Biochemist: The target is a gammaproteobacterial Ner winged helix-turn-helix DNA-binding domain-containing protein.

Target sequence: MMQQDWQSADIIAALKKRGTLLTAVSRNAGLASSTLTNALNRRWPKGERLIAEALGIAPEQIWPSRYR

Starting nanobody, numbered sequentially: QVQLQESGGGLVQAGGSLRLSCAASRSIFETHAMNWYRQPPGMQRELVATIFLPGIARYADSVKGRFTISRDRARNTVYLQMNSLKPEDTGVYYCNAKRWSARYDRNIDYWGQGTQVTVSS

Predicted complex (target, then binder):
């Protein structure tokens, strides 16, 4: 029925496996280092797209519940 | 340049099992979600299973509980274990690597050549 959202730990681990960190993705986008953490906690399409690009996975595949 | 190579297809009786393999280059394997698609005779290609880098797997409803997608990071290989095969599982099975691009707002795909699976009754 419903696909599960990735857990924050899975997102962090996947970024590390691609040679980066959430703070680095945030800073490279011109944001404060901790700002992208907000996308883990609540819906924020711009932040979600930044994380998704870094992972190479569409945002709706990472957070199915946010893109119904 | 060929970056994905499927193997393991063949003829099997209904109720049987097959394991498909897809060898990928290291760079593809490390940067893309890996998928299996199938194309039944005379029909459109359809997604069967996906595996993402952290090990999350998703399946089409028609294969849930019968098929298992997995990855072997040491061999840069993705597998599709197909159990309890039915005649309707017959088709050409394609390995696919998919990377999403925010710049183009779309997925960018690489496809294998396909491997034939035939399930006889």
């Amino acid at each position: 029925m419903m696909q599960q959202d990735w857990q924050s730990a899975d997102i962090i681990a996947a970024l590390k496996k691609r040679g980066t960190l959430l703070t680095a993705v945030s800073r490279n986008a011109g944001l404060a280092s901790s700002t992208l953490t907000n996308a883990l906690n609540r819906r924020w399409p711009k932040g979600e797209r930044l994380i998704a690009e870094a992972l190479g996975i569409a945002p709706e595949q990472i957070w199915p519940s946010r893109y119904r | 340049q060929v970056q994905l190579q499927e193997s393991g297809g063949g003829l099997v009786q209904a109720g049987g099992s097959l394991r498909l393999s897809c060898a990928a280059s290291r760079s593809i394997f490390e940067t893309h979600a890996m998928n299996w698609y199938r194309q039944p005779p005379g029909m459109q290609r359809e997604l069967v299973a996906t595996i993402f880098l952290p090990g999350i797997a998703r399946y089409a409803d028609s294969v849930k509980g019968r098929f298992t997608i997995s990855r072997d990071r040491a061999r840069n290989t993705v597998y599709l274990q197909m159990n309890s095969l039915k005649p309707e599982d017959t088709g050409v099975y394609y390995c696919n690597a998919k990377r999403w691009s925010a710049r183009y707002d779309r997925n960018i795909d690489y496809w294998g050549q396909g491997t034939q699976v035939t399930v006889s009754s």

Structural biologist: However plausible they seem, all structures and binding effects here are computed, not measured.

Biochemist: Does the binder mutation pair R58I/A102F damage the interface?

Structural biologist: Yes, predicted binding suffers badly. In the reference, our best design so far, CDR2 Arg58 hydrogen-bonds to the target's Gln4 backbone and to Gln61, which isoleucine's side chain cannot do. The backbone of CDR3 Ala102 bonds to target Arg49 and Glu53. The variant has no reliable pose, and either mutation could be responsible.

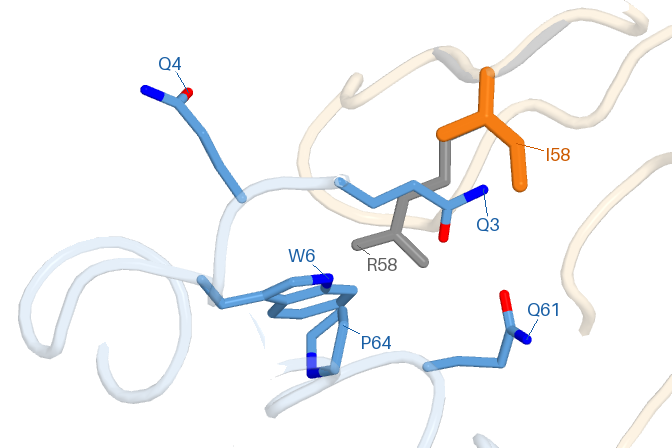
R58I on the reference pose near target Gln3, Gln4 and Gln61, with the old side chain gray, the new orange and target residues blue. Throughout, dashed lines are the polar contacts of just the one model drawn; the text follows the consensus of the predictions, so the two can differ.

Biochemist: Which direction does binding move with F52D/I56Y?

Structural biologist: Downward, in the prediction. Both CDR2 residues lie against target Trp6, with Phe52 also reaching Ile57 and Gln61, and Ile56 reaching Asp10. Aspartate brings charge to a largely greasy patch and tyrosine adds bulk, but the variant's placement is too uncertain to confirm either problem.

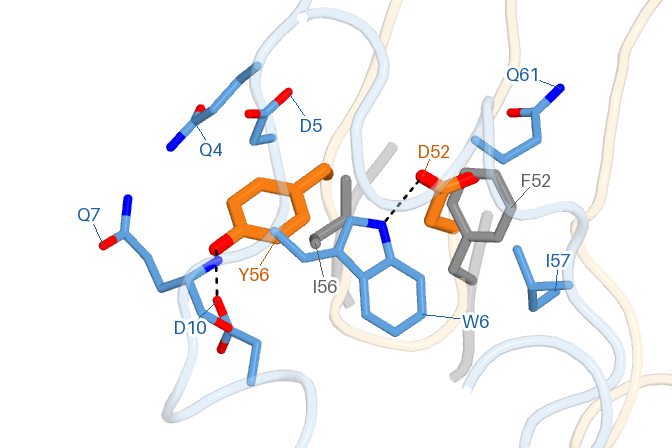
F52D/I56Y with target Trp6, Asp10, Ile57 and Gln61.

Biochemist: Is P54G/R99D bad news for binding?

Structural biologist: Yes, very bad news, as modelled. CDR2 Pro54 rests on target Trp6 and Asp10, and glycine would remove that surface and loosen the loop. CDR3 Arg99 touches target Gly56 and sits near the like-charged Arg18, so aspartate looks sensible there. Yet the pair yields no dependable pose.

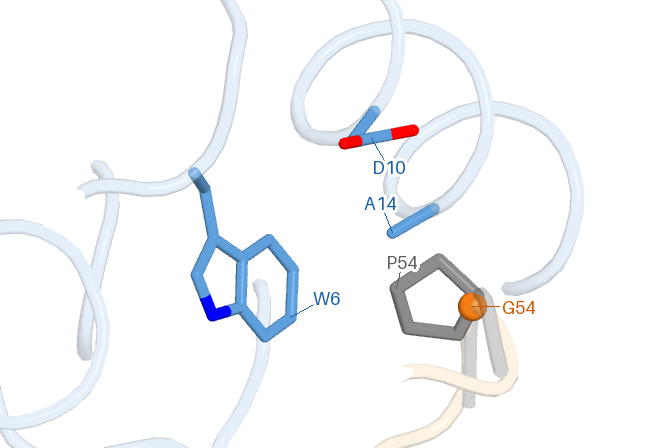
P54G on the reference pose, near target Trp6, Asp10 and Ala14.

Biochemist: Would you estimate that E30I/F52L strengthens, weakens or preserves binding?

Structural biologist: Weakens, by this estimate. CDR1 Glu30 only grazes target Arg18, whereas Phe52 is well engaged. Leucine keeps the hydrophobicity but lacks the flat ring, which may matter beside target Trp6. With no trustworthy pose, I cannot exclude the loss of Glu30's charge as the cause.

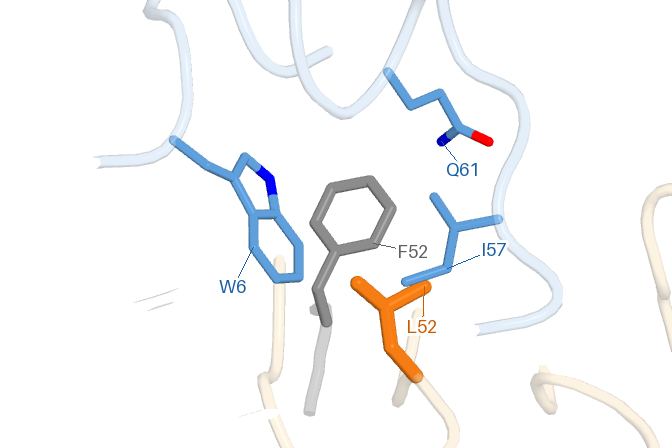
F52L with target Trp6, Ile57 and Gln61.

Biochemist: Does R58N/W100Y harm the interface?

Structural biologist: Yes, binding likely suffers greatly. CDR3 Trp100 spreads across target Arg49, Ala52 and Glu53 in a helix, then Ile57, Ala58 and Pro59, while its backbone bonds to that of Gly56. Tyrosine offers a smaller ring, and asparagine may be too short for Arg58's hydrogen bonds. Where this variant would sit is unresolved.

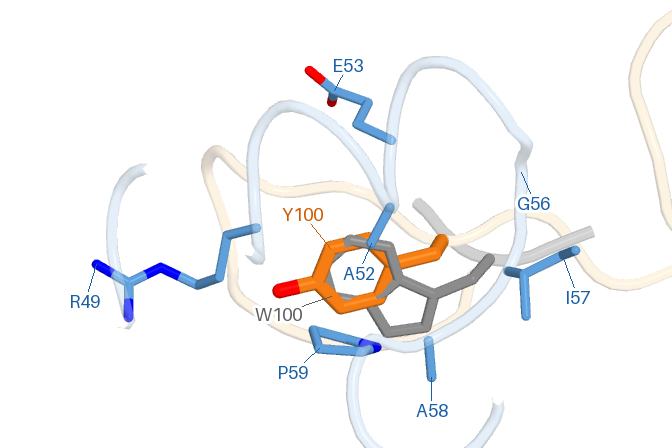
W100Y with target Arg49, Ala52, Glu53 and Gly56 through Pro59.

Biochemist: Which way does L53M/W100V take binding?

Structural biologist: Steeply downward, by prediction, with no credible pose. CDR2 Leu53 leans on target Lys17, a role methionine could plausibly fill. Valine cannot cover the surface that Trp100 does, so I suspect it more, though the mutations come together.

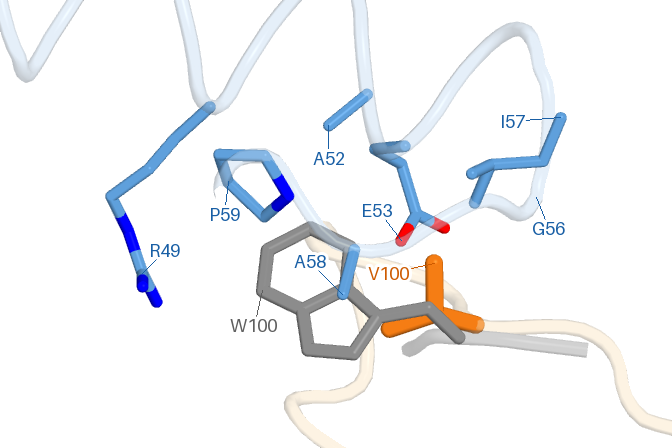
W100V on the reference pose, near target Arg49, Glu53, Ile57 and Pro59.

Biochemist: Is T31E/R103P bad news?

Structural biologist: Yes, the predicted loss is large. CDR1 Thr31 lies against target Arg18 and bonds to it through the backbone, while CDR3 Arg103 only brushes target Glu53. Glutamate might have paired with Arg18, but proline could distort CDR3. No convincing complex emerges to settle the cause.

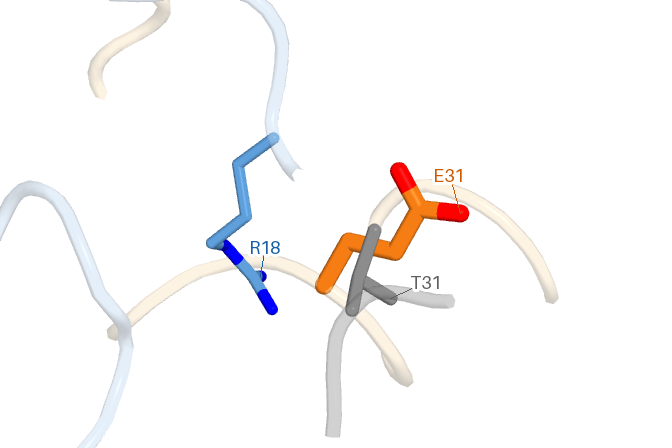
T31E with target Arg18.

Biochemist: What is your estimate for W100Y/I108Y: stronger, weaker or unchanged?

Structural biologist: Weaker, by this estimate. Tyr100 covers the same target residues as tryptophan but loses the backbone bond to Gly56. CDR3 position 108 makes no consistent contact either way. Elsewhere, binder Thr31 loses its bond to target Arg18, Arg58 leaves Gln3, and Arg99 leaves Gly56. New contacts, including binder Pro54 with target Ala14, apparently fail to compensate. I infer that the smaller ring seats the binder differently, although Tyr108 could contribute.

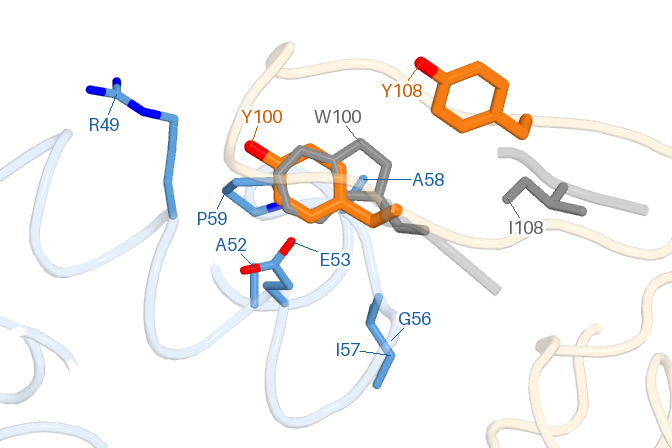
W100Y/I108Y with target Arg49, Glu53, Gly56 and Ile57.

Biochemist: Does R58Y/A102V damage the interface?

Structural biologist: Yes, severely, in the prediction, and the binder's position becomes uncertain. Tyrosine can hydrogen-bond but lacks Arg58's charge and flexible reach toward target Gln4 and Gln61. Branched valine could disturb the backbone bonds of binder Ala102. Every Arg58 replacement has fared poorly, though always alongside another mutation.

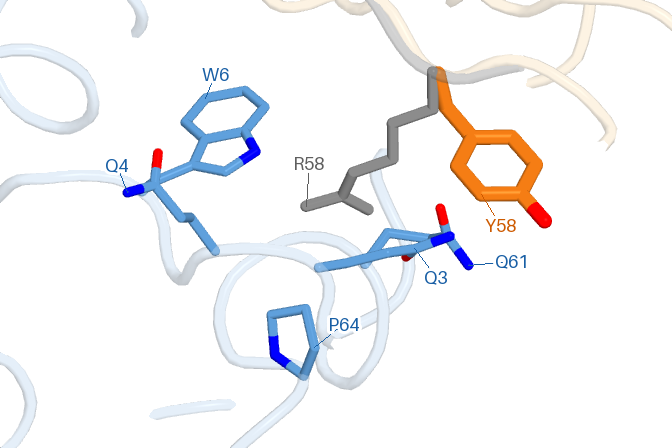
R58Y on the reference pose, near target Gln3, Gln4 and Gln61.

Biochemist: Which direction does binding move with P54I?

Structural biologist: Upward, as computed, so this becomes the reference. Ile54 keeps proline's contacts with target Trp6 and Asp10 and extends along the helix to Ala14 and Lys17. The larger hydrophobic side chain probably covers surface that proline left open, which also fits the poor showing of the glycine variant.

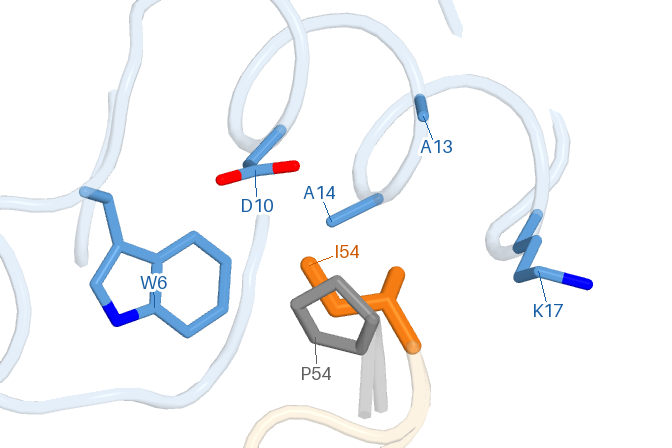
P54I with target Trp6, Asp10, Ala14 and Lys17.

Biochemist: Is A33Q/F52P bad news for binding?

Structural biologist: Yes, very bad, according to the prediction. CDR1 Ala33 has no lasting target contact, whereas Phe52 sits against target Trp6 and Ile57. Proline removes the aromatic ring and constrains the backbone. The variant cannot be placed reliably, so Gln33's role is unclear.

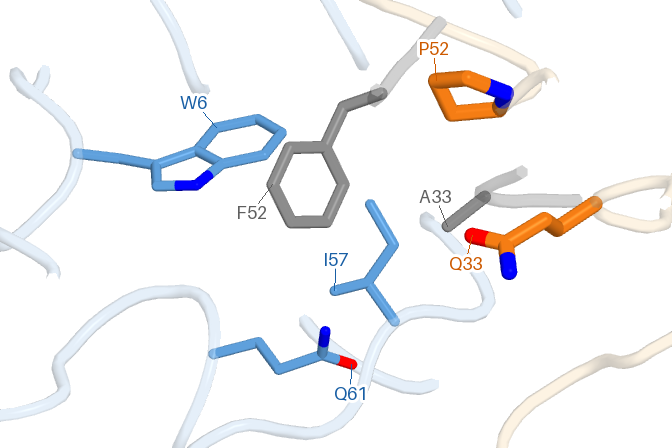
A33Q/F52P with target Trp6, Ile57 and Gln61.

Biochemist: Does F52P alone strengthen, weaken or preserve binding?

Structural biologist: Weakens it greatly, by this estimate, again without a dependable pose. So this mutation is sufficient for a large loss. Taken with the aspartate and leucine variants, it suggests that the target's Trp6 and Ile57 favor an aromatic partner, although proline may also bend CDR2.

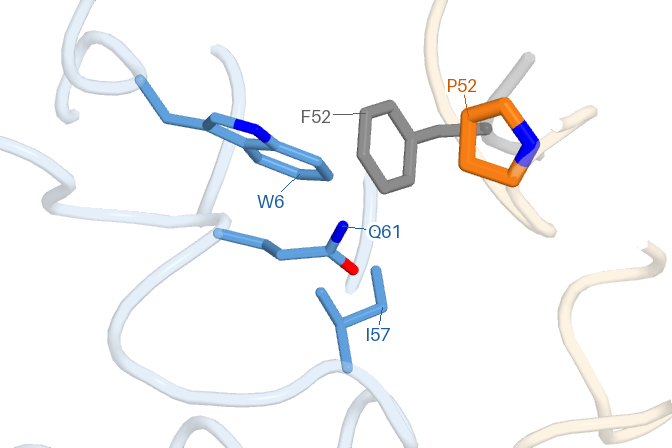
F52P with target Trp6, Ile57 and Gln61.

Biochemist: Does Y59H/S101Y hurt the interface?

Structural biologist: No, it likely benefits binding, and both mutations join Ile54 in the reference. CDR2 Tyr59 had only a glancing contact with target Met1, which histidine gives up. In CDR3, Ser101 had no regular contact, and tyrosine just skims target Glu53. These contacts don't explain the gain.

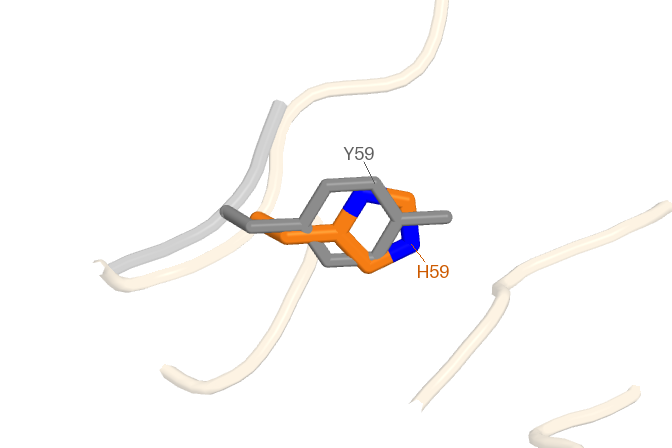
Y59H, with no target residue close enough to draw.

Biochemist: Which way does binding go with A33Q/A102L?

Structural biologist: Upward, in the model, and both are carried forward. Gln33 lightly touches target Ile57 and Gln61, which alanine did not. Leu102 gives up alanine's backbone bonds to target Arg49 and Glu53 but lies against both residues, probably using the nonpolar stems of their side chains. Either mutation may supply the gain. The earlier phenylalanine and valine variants also lacked Arg58, so they don't rule out bulk at 102.

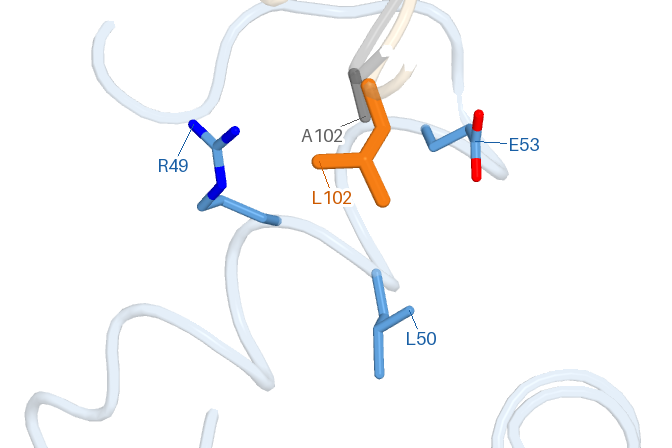
A102L with target Arg49, Leu50 and Glu53.

Biochemist: Is Q33A/D105G bad news?

Structural biologist: Yes, it's predicted to be bad news. Returning to Ala33 removes the light contacts with target Ile57 and Gln61, and glycine erases the salt bridge between CDR3 Asp105 and target Arg49. Binder Leu102 gains a backbone bond to target Glu53, apparently not enough. The salt bridge is my main suspect, but it isn't isolated.

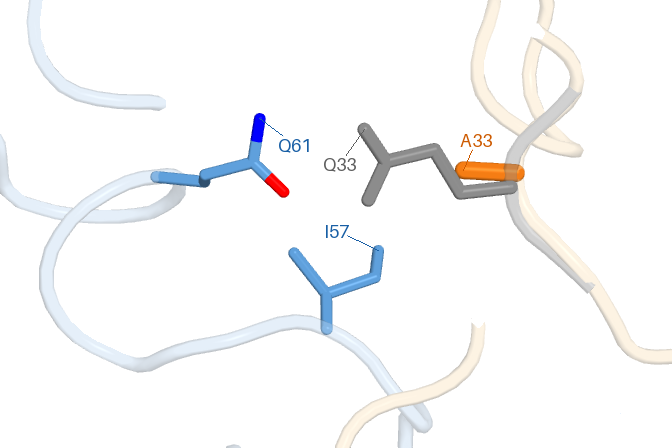
Q33A with target Ile57 and Gln61.

Biochemist: Would K98Y/L102S strengthen, weaken or preserve binding?

Structural biologist: Weaken it greatly, by this estimate. CDR3 Lys98 just reaches target Gly56, and tyrosine loses that touch. Ser102 hydrogen-bonds to target Glu53 but gives up leucine's packing. Target Arg49 also loses its contact with binder Trp100 and its salt bridge with Asp105. Leucine may help hold that arrangement together, though Tyr98 could be disrupting it.

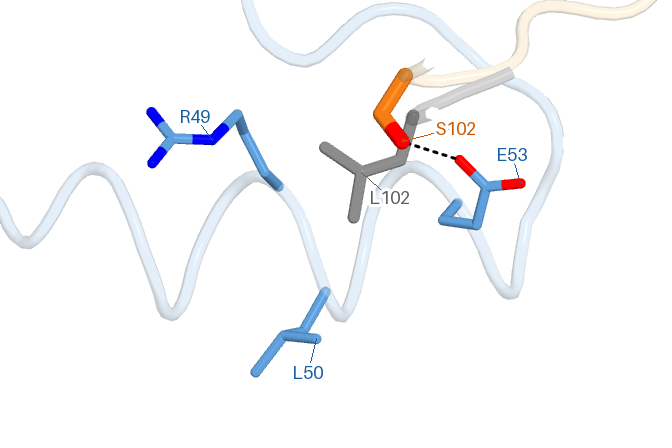
L102S with target Arg49, Leu50 and Glu53.

Biochemist: Which design comes out best overall?

Structural biologist: The one carrying A33Q/P54I/Y59H/S101Y/A102L. It is predicted to bind far better than the start, with a confidently modelled interface.

Its sequence: QVQLQESGGGLVQAGGSLRLSCAASRSIFETHQMNWYRQPPGMQRELVATIFLIGIARHADSVKGRFTISRDRARNTVYLQMNSLKPEDTGVYYCNAKRWYLRYDRNIDYWGQGTQVTVSS

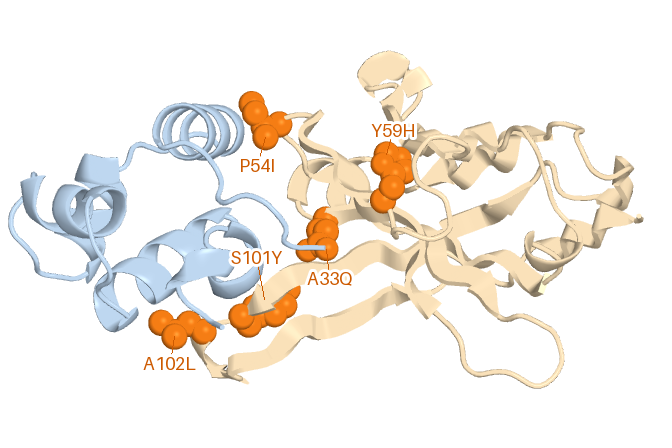
The final complex, with the target pale blue, the binder pale orange and side chains that differ from the start as orange spheres.

Biochemist: So what does this target want from a binder?

Structural biologist: The predictions favor hydrophobic coverage of two patches, with polar contacts alongside. Around target Trp6 and the neighboring helix, CDR2 supplies aromatic Phe52 and aliphatic Leu53, Ile54 and Ile56, with Ile54 the only gain traced to a single mutation. Long, charged Arg58 hydrogen-bonds to the target backbone at Gln4 and Gln61, and the backbone of Thr31 bonds to target Arg18.

On the patch from target Arg49 to Pro59, they favor a large aromatic at binder position 100, ideally tryptophan, a nonpolar leucine at 102, and acidic Asp105 opposite Arg49. Binder Gln33, His59 and Tyr101 are worth retaining, though their individual contributions are unknown.

Avoid proline at binder position 52. On the weaker evidence of paired mutations, also avoid other nonaromatic residues there, glycine at 54, replacing Arg58, shrinking Trp100, serine at 102 and losing Asp105. Binder Arg73 and Arg99 remain near the like charges of target Lys17 and Arg18, but nothing here shows that removing those charges helps.